# Side-chain replacements in a minibinder against a DUF3558 protein

The target is a DUF3558 domain-containing protein from Pseudonocardiaceae.

Target sequence: MITRILVPLAALSLLAGCSGSDQPPAASPAPPPPPASNDVKVATDPCSLLTDDEVSAHVGAKVSGAPDDLPTVGRGCRWEAPDGASYVSVILNTPAFPDVGTSAKRAVDVGAKKGSVLADDGRYCLIYVNGGTPWLQFGSQSADTGKPVDKTYECDRSMPLVRRVVANLKW

Starting binder sequence: DDDEEYKKELRRLYRYYKEYYYYYKVMLEQLEKKGGGGYDREYAMFMRRFLERLYRFIQILEELLREQ

Co-folded model of the target and the binder:
Amino acid sequence: MITRILVPLAALSLLAGCSGSDQPPAASPAPPPPPASNDVKVATDPCSLLTDDEVSAHVGAKVSGAPDDLPTVGRGCRWEAPDGASYVSVILNTPAFPDVGTSAKRAVDVGAKKGSVLADDGRYCLIYVNGGTPWLQFGSQSADTGKPVDKTYECDRSMPLVRRVVANLKW
Amino acid sequence: DDDEEYKKELRRLYRYYKEYYYYYKVMLEQLEKKGGGGYDREYAMFMRRFLERLYRFIQILEELLREQ
């Protein structure tokens, strides 16, 4: 808990370390609160929701799933290429599913559920799927090769994996 | 070695801050849509500036990872 909060604050301090900024606002509020935690445990191992072979084919390199050690409330799995620029992330979150509102760029069909695309900028895809508690956060990124791609490139190519995850969750 | 550990930490921060950015962007939109006054308005303005700085930091991490 403390480490998760302190890491974001430390990173922002590094950005501000370039000195010479104007005076800060007189009544700055505290940094944003972390997501509320709860007692709900995620029984499903997210690393069981895709095979290493499926993800390796998607990433274009041999990868293995590992528990995601990033600060989340829930359970996550990460398949990451050695270069770090290509990965797939499957996270089952337990805080209430947010009202995505206008932050969602579009809806997509992901089997029996609708997904909300939060990021769709060519080589990065972020999709939220409301399964209740837990809910799915799917992330994927392909390496920048210098060749231009359509904005929907990574999300379009990720749809088979997203649908596989939703099917394996039996949603 | 030290280079590999450094790059591993940069990749970890990059993923963390992207996920953090999008989650709090959704929260900010909910707060702004609610349309509260006073403290809520000041908090939303702070959040927006915070998210703008976070977005720029994410771009810096992206550049560092590309050059590595």
């Amino acid at each position: 808990m403390i480490t998760r909060i302190l890491v974001p604050l430390a990173a922002l301090s590094l950005l501000a370390g370039c000195s010479g900024s104007d005076q800060p606002p007189a009544a700055s509020p505290a940094p944003p609160p972390p997501p509320a935690s709860n007692d709900v445990k995620v029984a499903t191992d997210p690393c069981s929701l895709l095979t290493d072979d499926e993800v390796s084919a998607h990433v274009g390199a041999k990868v293995s799933g590992a528990p995601d050690d990033l600060p989340t409330v829930g359970r996550g799995c990460r398949w990451e290429a050695p270069d770090g620029a290509s990965y797939v992330s499957v996270i089952l979150n337990t805080p209430a599913f947010p009202d995505v509102g206008t932050s969602a760029k579009r809806a997509v069909d992901v089997g029996a559920k609708k997904g909300s695309v939060l990021a769709d900028d060519g080589r990065y895809c972020l999709i939220y799927v409301n399964g209740g508690t837990p809910w799915l956060q799917f992330g994927s990124q392909s390496a920048d090769t210098g060749k231009p791609v359509d904005k929907t490139y990574e999300c379009d190519r990720s749809m088979p994996l997203v649908r596989r995850v939703v099917a394996n969750l039996k949603w | 070695d030290d280079d590999e550990e450094y790059k591993k930490e940069l990749r970890r921060l990059y993923r963390y801050y992207k996920e953090y950015y999008y989650y709090y962007k959704v929260m900010l939109e909910q707060l702004e849509k609610k349309g509260g006054g006073g403290y809520d308005r000041e908090y939303a303005m702070f959040m927006r500036r915070f998210l703008e700085r976070l977005y720029r930091f994410i771009q810096i991490l992206e550049e560092l990872l590309r050059e590595q």

All structures here are computational predictions, and every outcome is scored at their interfaces rather than measured.

## Trial 1: F46L

Phe46, in the binder's second helix, rests against target Pro29 and Ala30. Replacing it with leucine has a neutral predicted effect, so the starting design remains the reference, the best design so far. Leu46 keeps only the Pro29 contact, suggesting that the aromatic ring adds little.

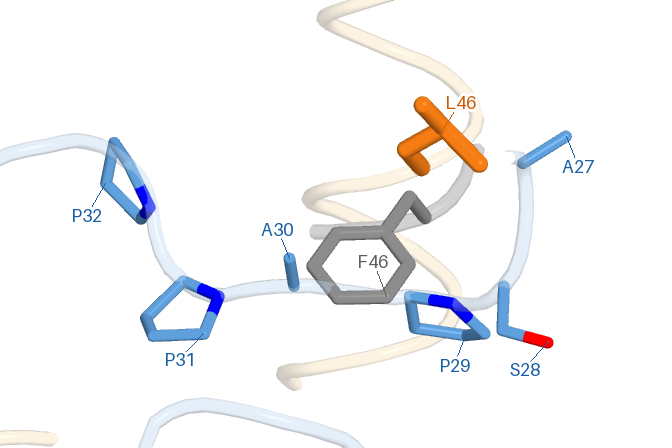
F46L beside target Pro29 and Ala30, with the old side chain gray, the new one orange and target residues blue. Only one of the repeated predictions is pictured each time, with dashes for its possible hydrogen bonds; only those that persist from model to model count as bonds in the text.

## Trial 2: M27Y

Met27, in the binder's first helix, grazes target Pro98. With tyrosine there, the design is level with the reference, which stands. Tyr27 finds no steady partner, so its larger surface apparently goes unused.

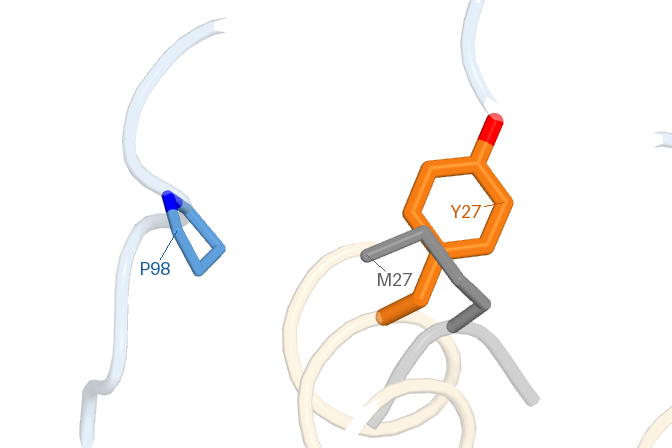
M27Y near target Pro98.

## Trial 3: K18L+Q30A+K33R

Along the first helix, binder Lys18 hydrogen-bonds to target Tyr87 and Gln141 and touches Tyr124. Binder Gln30 bonds to the backbone of target Asp99, with which binder Lys33 forms a salt bridge. The variant is superior by the score and becomes the reference.

Leu18 and Ala30 keep only their packing, against target Tyr124 and Asp99 respectively. Arg33 retains the salt bridge and adds hydrogen bonds to target Thr102, Ser103 and the backbone of Asp99 and Val100. Arginine's multiple donors plausibly suit this loop, although no replacement is tested alone.

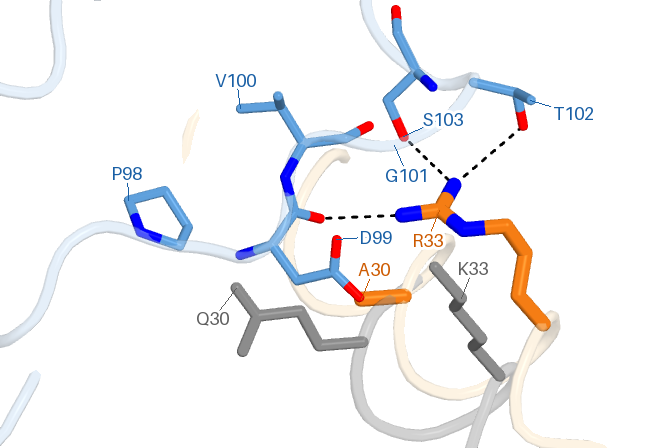
K33R and Q30A along target Pro98 to Ser103.

## Trial 4: E42M+L54Y

In the second helix, binder Glu42 and Leu54 only brush target Pro25 and Leu15, respectively. The predicted effect is neutral, and neither replacement is kept. In a shifted pose, Met42 has no steady contact, while Tyr54 meets target Pro31 and Pro32. Binder Arg12 leaves target Leu70, so gains and losses may cancel.

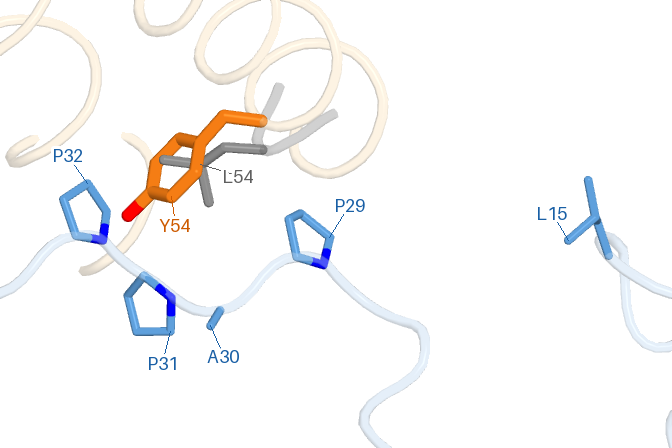
L54Y with target Leu15, Pro31 and Pro32.

## Trial 5: D2L+F50H

The backbone of binder Asp2 hydrogen-bonds to target Arg4, and Phe50, in the binder's second helix, lies against target Pro31. By the score, the variant ties with the reference, which is retained. The pose shifts and neither new residue holds a contact, suggesting that both old interactions are dispensable here.

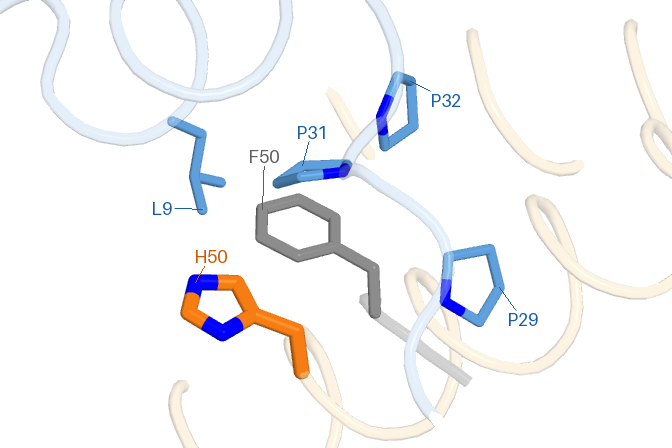
F50H near target Pro29, Pro31 and Pro32.

## Trial 6: R11Y+Y23L

On the first helix, binder Arg11 touches target Gly84, while binder Tyr23 meets target Pro35, Pro98 and Trp135. The predicted effect is positive, and both replacements enter the reference.

Tyr11 covers target Gly84 and Ala85. Leu23 sits against target Tyr128 and Trp135, and its backbone hydrogen-bonds to Tyr128. The smaller leucine may fit this aromatic patch more closely, though Tyr11's added packing could equally contribute.

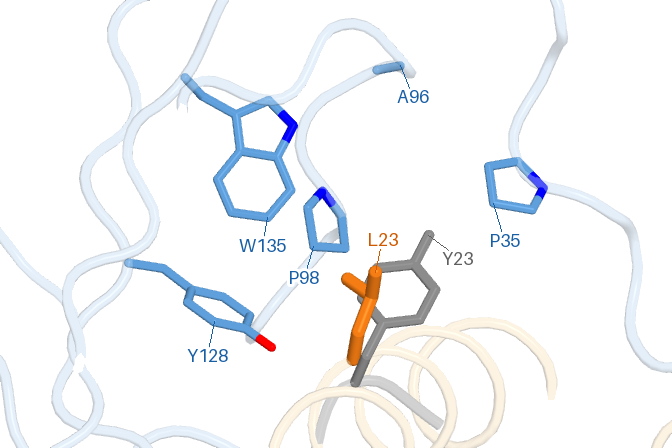
Y23L among target Pro35, Pro98, Tyr128 and Trp135.

## Trial 7: D3Y+Y22W+R33Y+I60F

Binder Asp3 pairs with target Arg4, and binder Tyr22 lies on target strand residues Leu118, Ala119, Tyr124 and Leu126. Binder Arg33 grips the target's Asp99 loop, while Ile60 has no steady partner. This combination is far inferior by the score and is discarded.

The pose shifts, Tyr3 and Phe60 hold no contacts, Trp22 misses target Tyr124, and Tyr33 merely touches target Thr102. Lost arginine bonds and tryptophan's bulk are plausible causes that cannot be separated here.

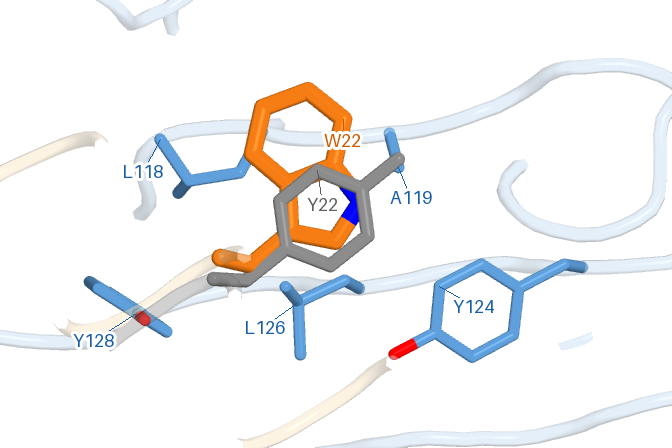
Y22W against target Leu118, Ala119, Tyr124 and Leu126.

## Trial 8: Y16R

Binder Tyr16, in the first helix, leans on target Leu70 and Pro71. Arginine proves superior by the score and is carried forward.

Arg16 still touches Leu70, and adds a salt bridge to target Asp68 and a hydrogen bond to the Asp69 backbone. Binder Glu19 no longer sits close to the like-charged Asp68, and binder Tyr20 now engages Leu70 and Pro71. A long cationic side chain seems to complement this acidic loop while preserving packing.

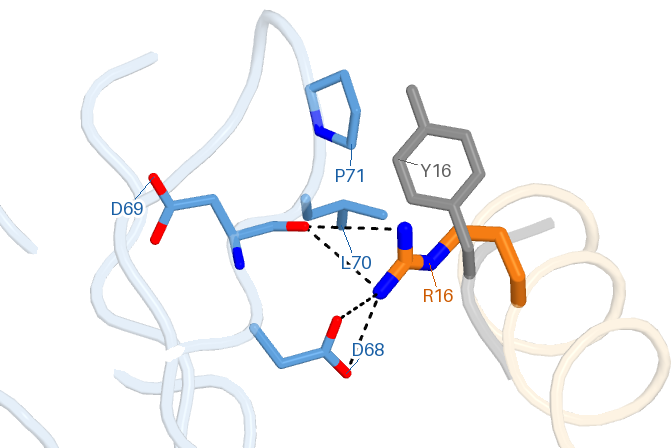
Y16R beside target Asp68, Asp69, Leu70 and Pro71.

## Trial 9: Y6F+Y14I+A30P+Y43V

Binder Tyr6 and Ala30 contact target Arg4 and Asp99, respectively, while binder Tyr14 and Tyr43 skim target Gln141 and Pro32. Together the replacements have a negative predicted effect and are dropped.

In the shifted pose, only Pro30 of the four keeps its contact, and binder Arg33 loses part of its hold on the Asp99 loop. Proline, lacking a backbone amide hydrogen, may distort the first helix, though the other replacements could also matter.

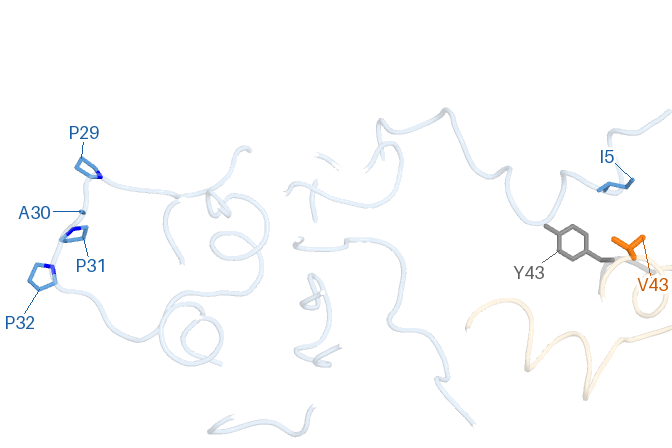
Y43V near target Pro29 to Pro32.

## Trial 10: E19K

Binder Glu19, midway along the first helix, rests against target Leu70. Reversing its charge has a strongly negative predicted effect, so glutamate stays. No reliable pose emerges, leaving no contacts to explain the result. One possibility is that lysine concentrates too much positive charge a turn away from binder Arg15 and Arg16.

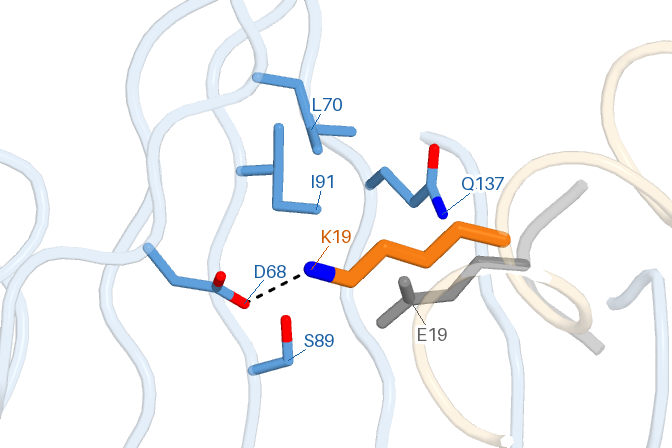
E19K with target Asp68, Leu70, Ser89 and Ile91.

## Trial 11: D2E+Y22F+R33V

In the binder, Asp2 now lacks a steady contact, Tyr22 covers the patch around target Leu118, and Arg33 bonds to the target's Asp99 loop. The variant is far inferior by the score and is not kept.

Glu2 remains unengaged and Phe22 preserves tyrosine's packing, but Val33 loses the loop entirely. As in trial 7, the missing arginine is a likely cause, though it is not isolated.

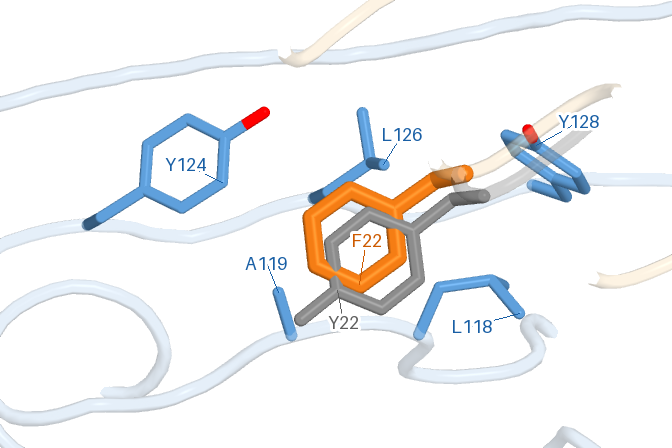
Y22F against target Leu118, Ala119, Tyr124 and Leu126.

## Trial 12: R15E+L23M

Binder Arg15 forms salt bridges with target Asp68 and Glu80, despite lying near target Arg78. Binder Leu23 contacts target Val73, Tyr128 and Trp135. The predicted effect is negative, and the reference holds.

As the pose shifts, Glu15 pairs with Arg78 and Met23 moves to target Pro35. Relieving the repulsion apparently fails to repay the loss of the acidic partners, leucine's packing, or both.

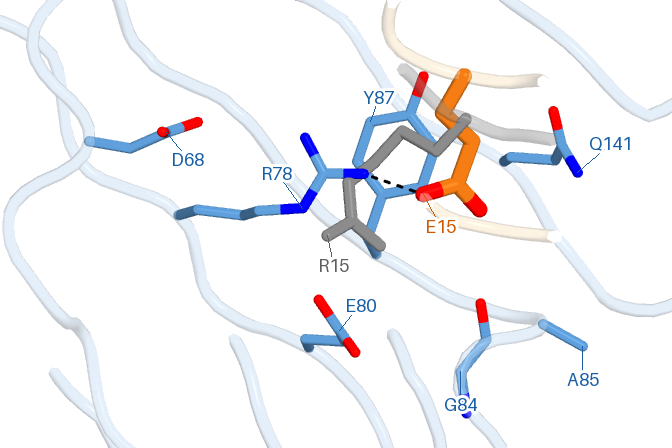
R15E among target Asp68, Arg78, Glu80 and Tyr87.

## Trial 13: D3E+Y20H+E29D+E42D

Binder Asp3 pairs with target Arg4, and binder Tyr20 touches target Leu70 while bonding to the Pro71 backbone. Binder Glu29 hydrogen-bonds to target Ser103; Glu42 is unengaged. Inferior by the score, the variant is set aside.

Asp29 keeps the Ser103 bond, but Glu3, His20 and Asp42 hold no contacts. Binder Arg16 and Glu19 also lose contacts with the Leu70 loop, so Tyr20 may help seat this region.

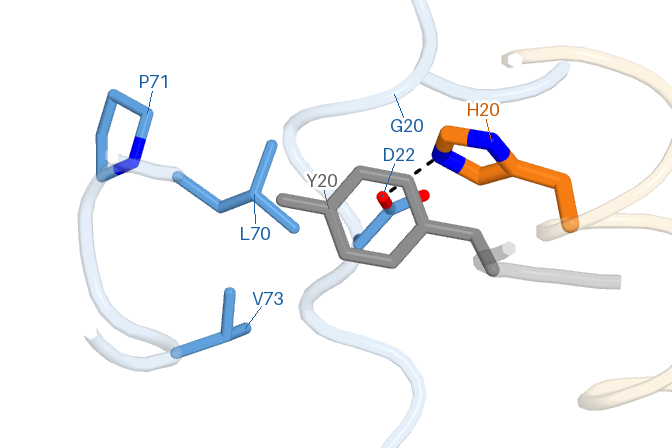
Y20H near target Leu70, Pro71 and Val73.

## Trial 14: D2N+L18I+E29Y+F57L

Binder Asp2 has no steady partner, while Leu18, Glu29 and Phe57 contact target Tyr124, Ser103 and Leu15, respectively. A strongly negative predicted effect leaves the reference in place.

Asn2 stays free, Ile18 and Leu57 keep their partners, and Tyr29 exchanges the hydrogen bond for packing along target Asp99 to Gly101. Binder Glu19, Tyr20 and Tyr22 each lose an interaction, hinting at a poorly seated first helix without identifying the replacement responsible.

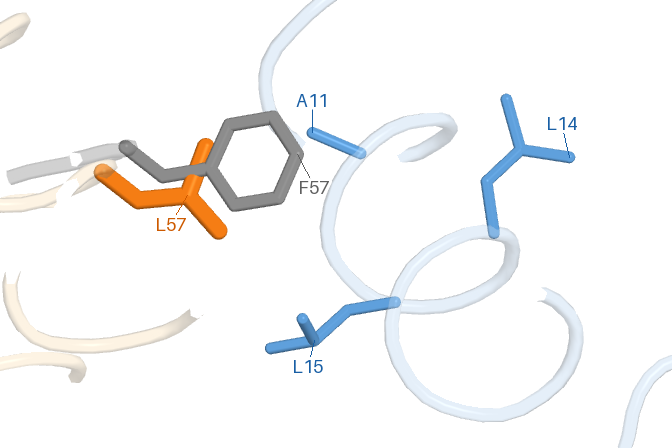
F57L beside target Ala11, Leu14 and Leu15.

## Trial 15: E29D+F50Q+E52M+F57K

Binder Glu29 bonds to target Ser103. In the binder's second helix, Phe50 and Phe57 both touch target Leu15, and Glu52 is unengaged. By the score the variant is far inferior, and it is rejected.

The prediction yields no dependable pose to interpret. Since position 50 tolerates histidine in trial 5, a charge at 57, or making both phenylalanine sites polar together, may be the problem.

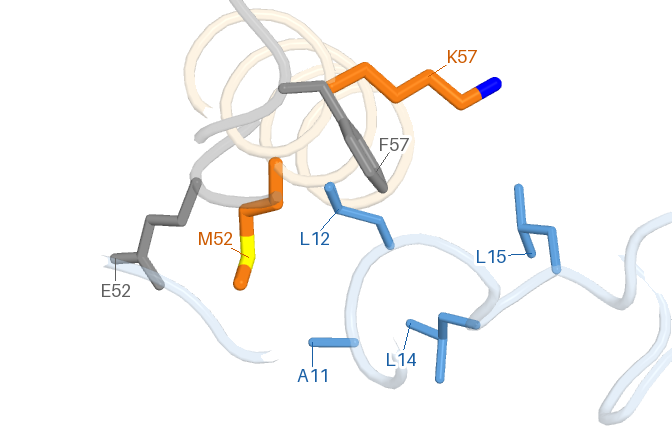
F57K and E52M with target Leu12, Leu14 and Leu15.

## Trial 16: E5A+Y14R+M27Y+F46R

Binder Glu5 and Phe46 have no steady contacts, while Tyr14 and Met27 scarcely reach target Gln141 and Pro98, respectively. The predicted effect is positive, making this variant the reference.

Arg14 hydrogen-bonds to Gln141, and Tyr27 lies against target Pro35 and Pro98 while bonding to the Ala96 backbone. Ala5 remains free, and Arg46 grazes target Pro32 and Pro33. The new bonds may outweigh the salt bridges lost by binder Arg12 and Arg33. M27Y alone is neutral in trial 2, so any benefit from it probably depends on the surrounding sequence.

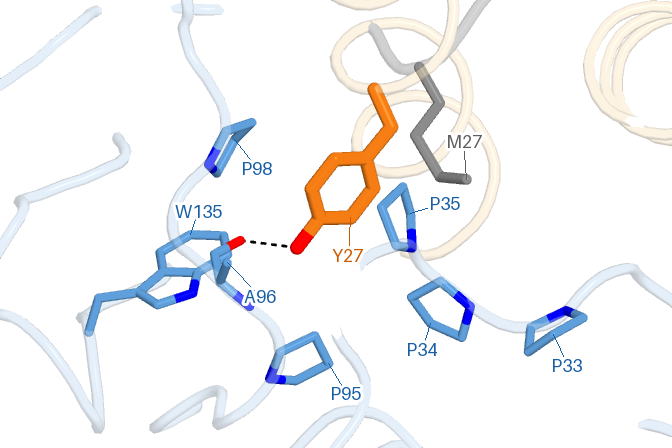
M27Y among target Pro35, Ala96 and Pro98.

## Trial 17: Y39E

Tyr39, in the loop joining the binder's helices, has no steady target contact. Glutamate leaves the score essentially unchanged and is not adopted. Glu39 is equally unengaged, which probably explains the tolerance.

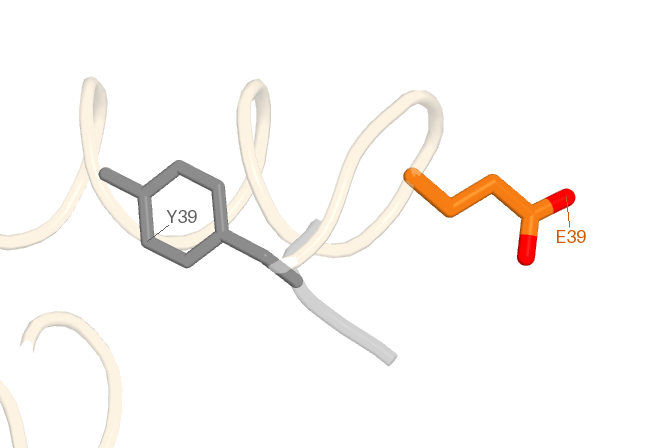
Y39E, with the old binder laid onto the new pose and no target residue close enough to draw.

## Trial 18: Y22A+Y24L

Binder Tyr22 covers target Leu118, Ala119, Tyr124 and Leu126, while binder Tyr24 touches target Pro32 and bonds to its backbone. The pair is inferior by the score, so both tyrosines stay.

The pose shifts, Ala22 only brushes target Leu126 and Tyr128, and Leu24 holds no contact. Lost aromatic packing at either site is the likely cost.

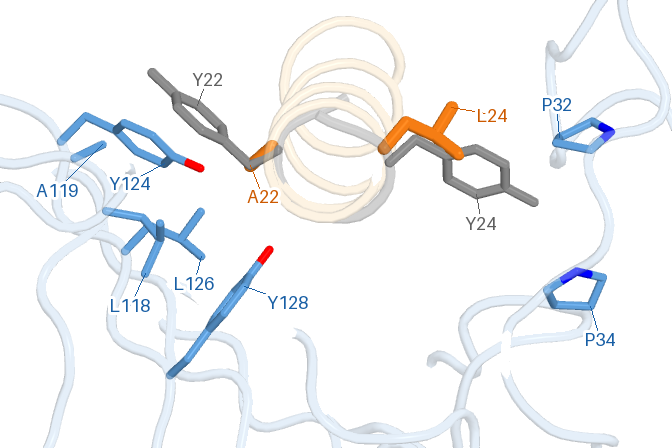
Y22A and Y24L with target Pro32, Leu118, Tyr124 and Leu126.

## The resulting design

The best design is that of trial 16, far superior to the start by the score and with a confidently predicted interface. It carries E5A+R11Y+Y14R+Y16R+K18L+Y23L+M27Y+Q30A+K33R+F46R.

Final binder sequence: DDDEAYKKELYRLRRRYLEYYYLYKVYLEALERKGGGGYDREYAMRMRRFLERLYRFIQILEELLREQ

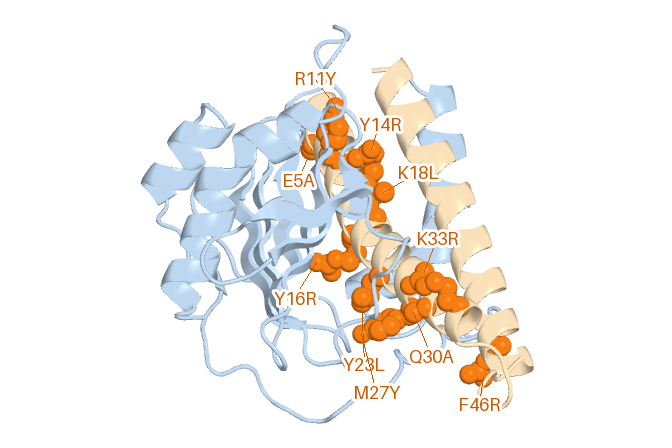
The whole final complex, with the target pale blue, the binder pale orange and side chains that differ from the start as orange spheres.

## What the predictions favor

The binder's first helix carries most of the modelled interface. The predictions favor arginine at binder position 16, facing the target's acidic Asp68 loop, and glutamate over lysine at 19; single replacements support both. Combined replacements point to Arg15 between target Asp68 and Glu80, and to Arg33 as a hydrogen-bond donor to the target's Asp99 loop.

For packing, they favor an aromatic ring at binder position 22 and leucines at 18 and 23 against the target's strands, with tyrosines at 11, 20, 24 and 27 against its loops. On the second helix, a hydrophobic residue at 57 appears to suit target Leu15, while binder positions 39, 42, 46 and 54 seem more permissive.

The predictions disfavor charge reversal at binder position 19 and, judging from combinations, glutamate at 15, proline at 30, loss of Arg33, shrinking the central tyrosines, and polar residues at both 50 and 57.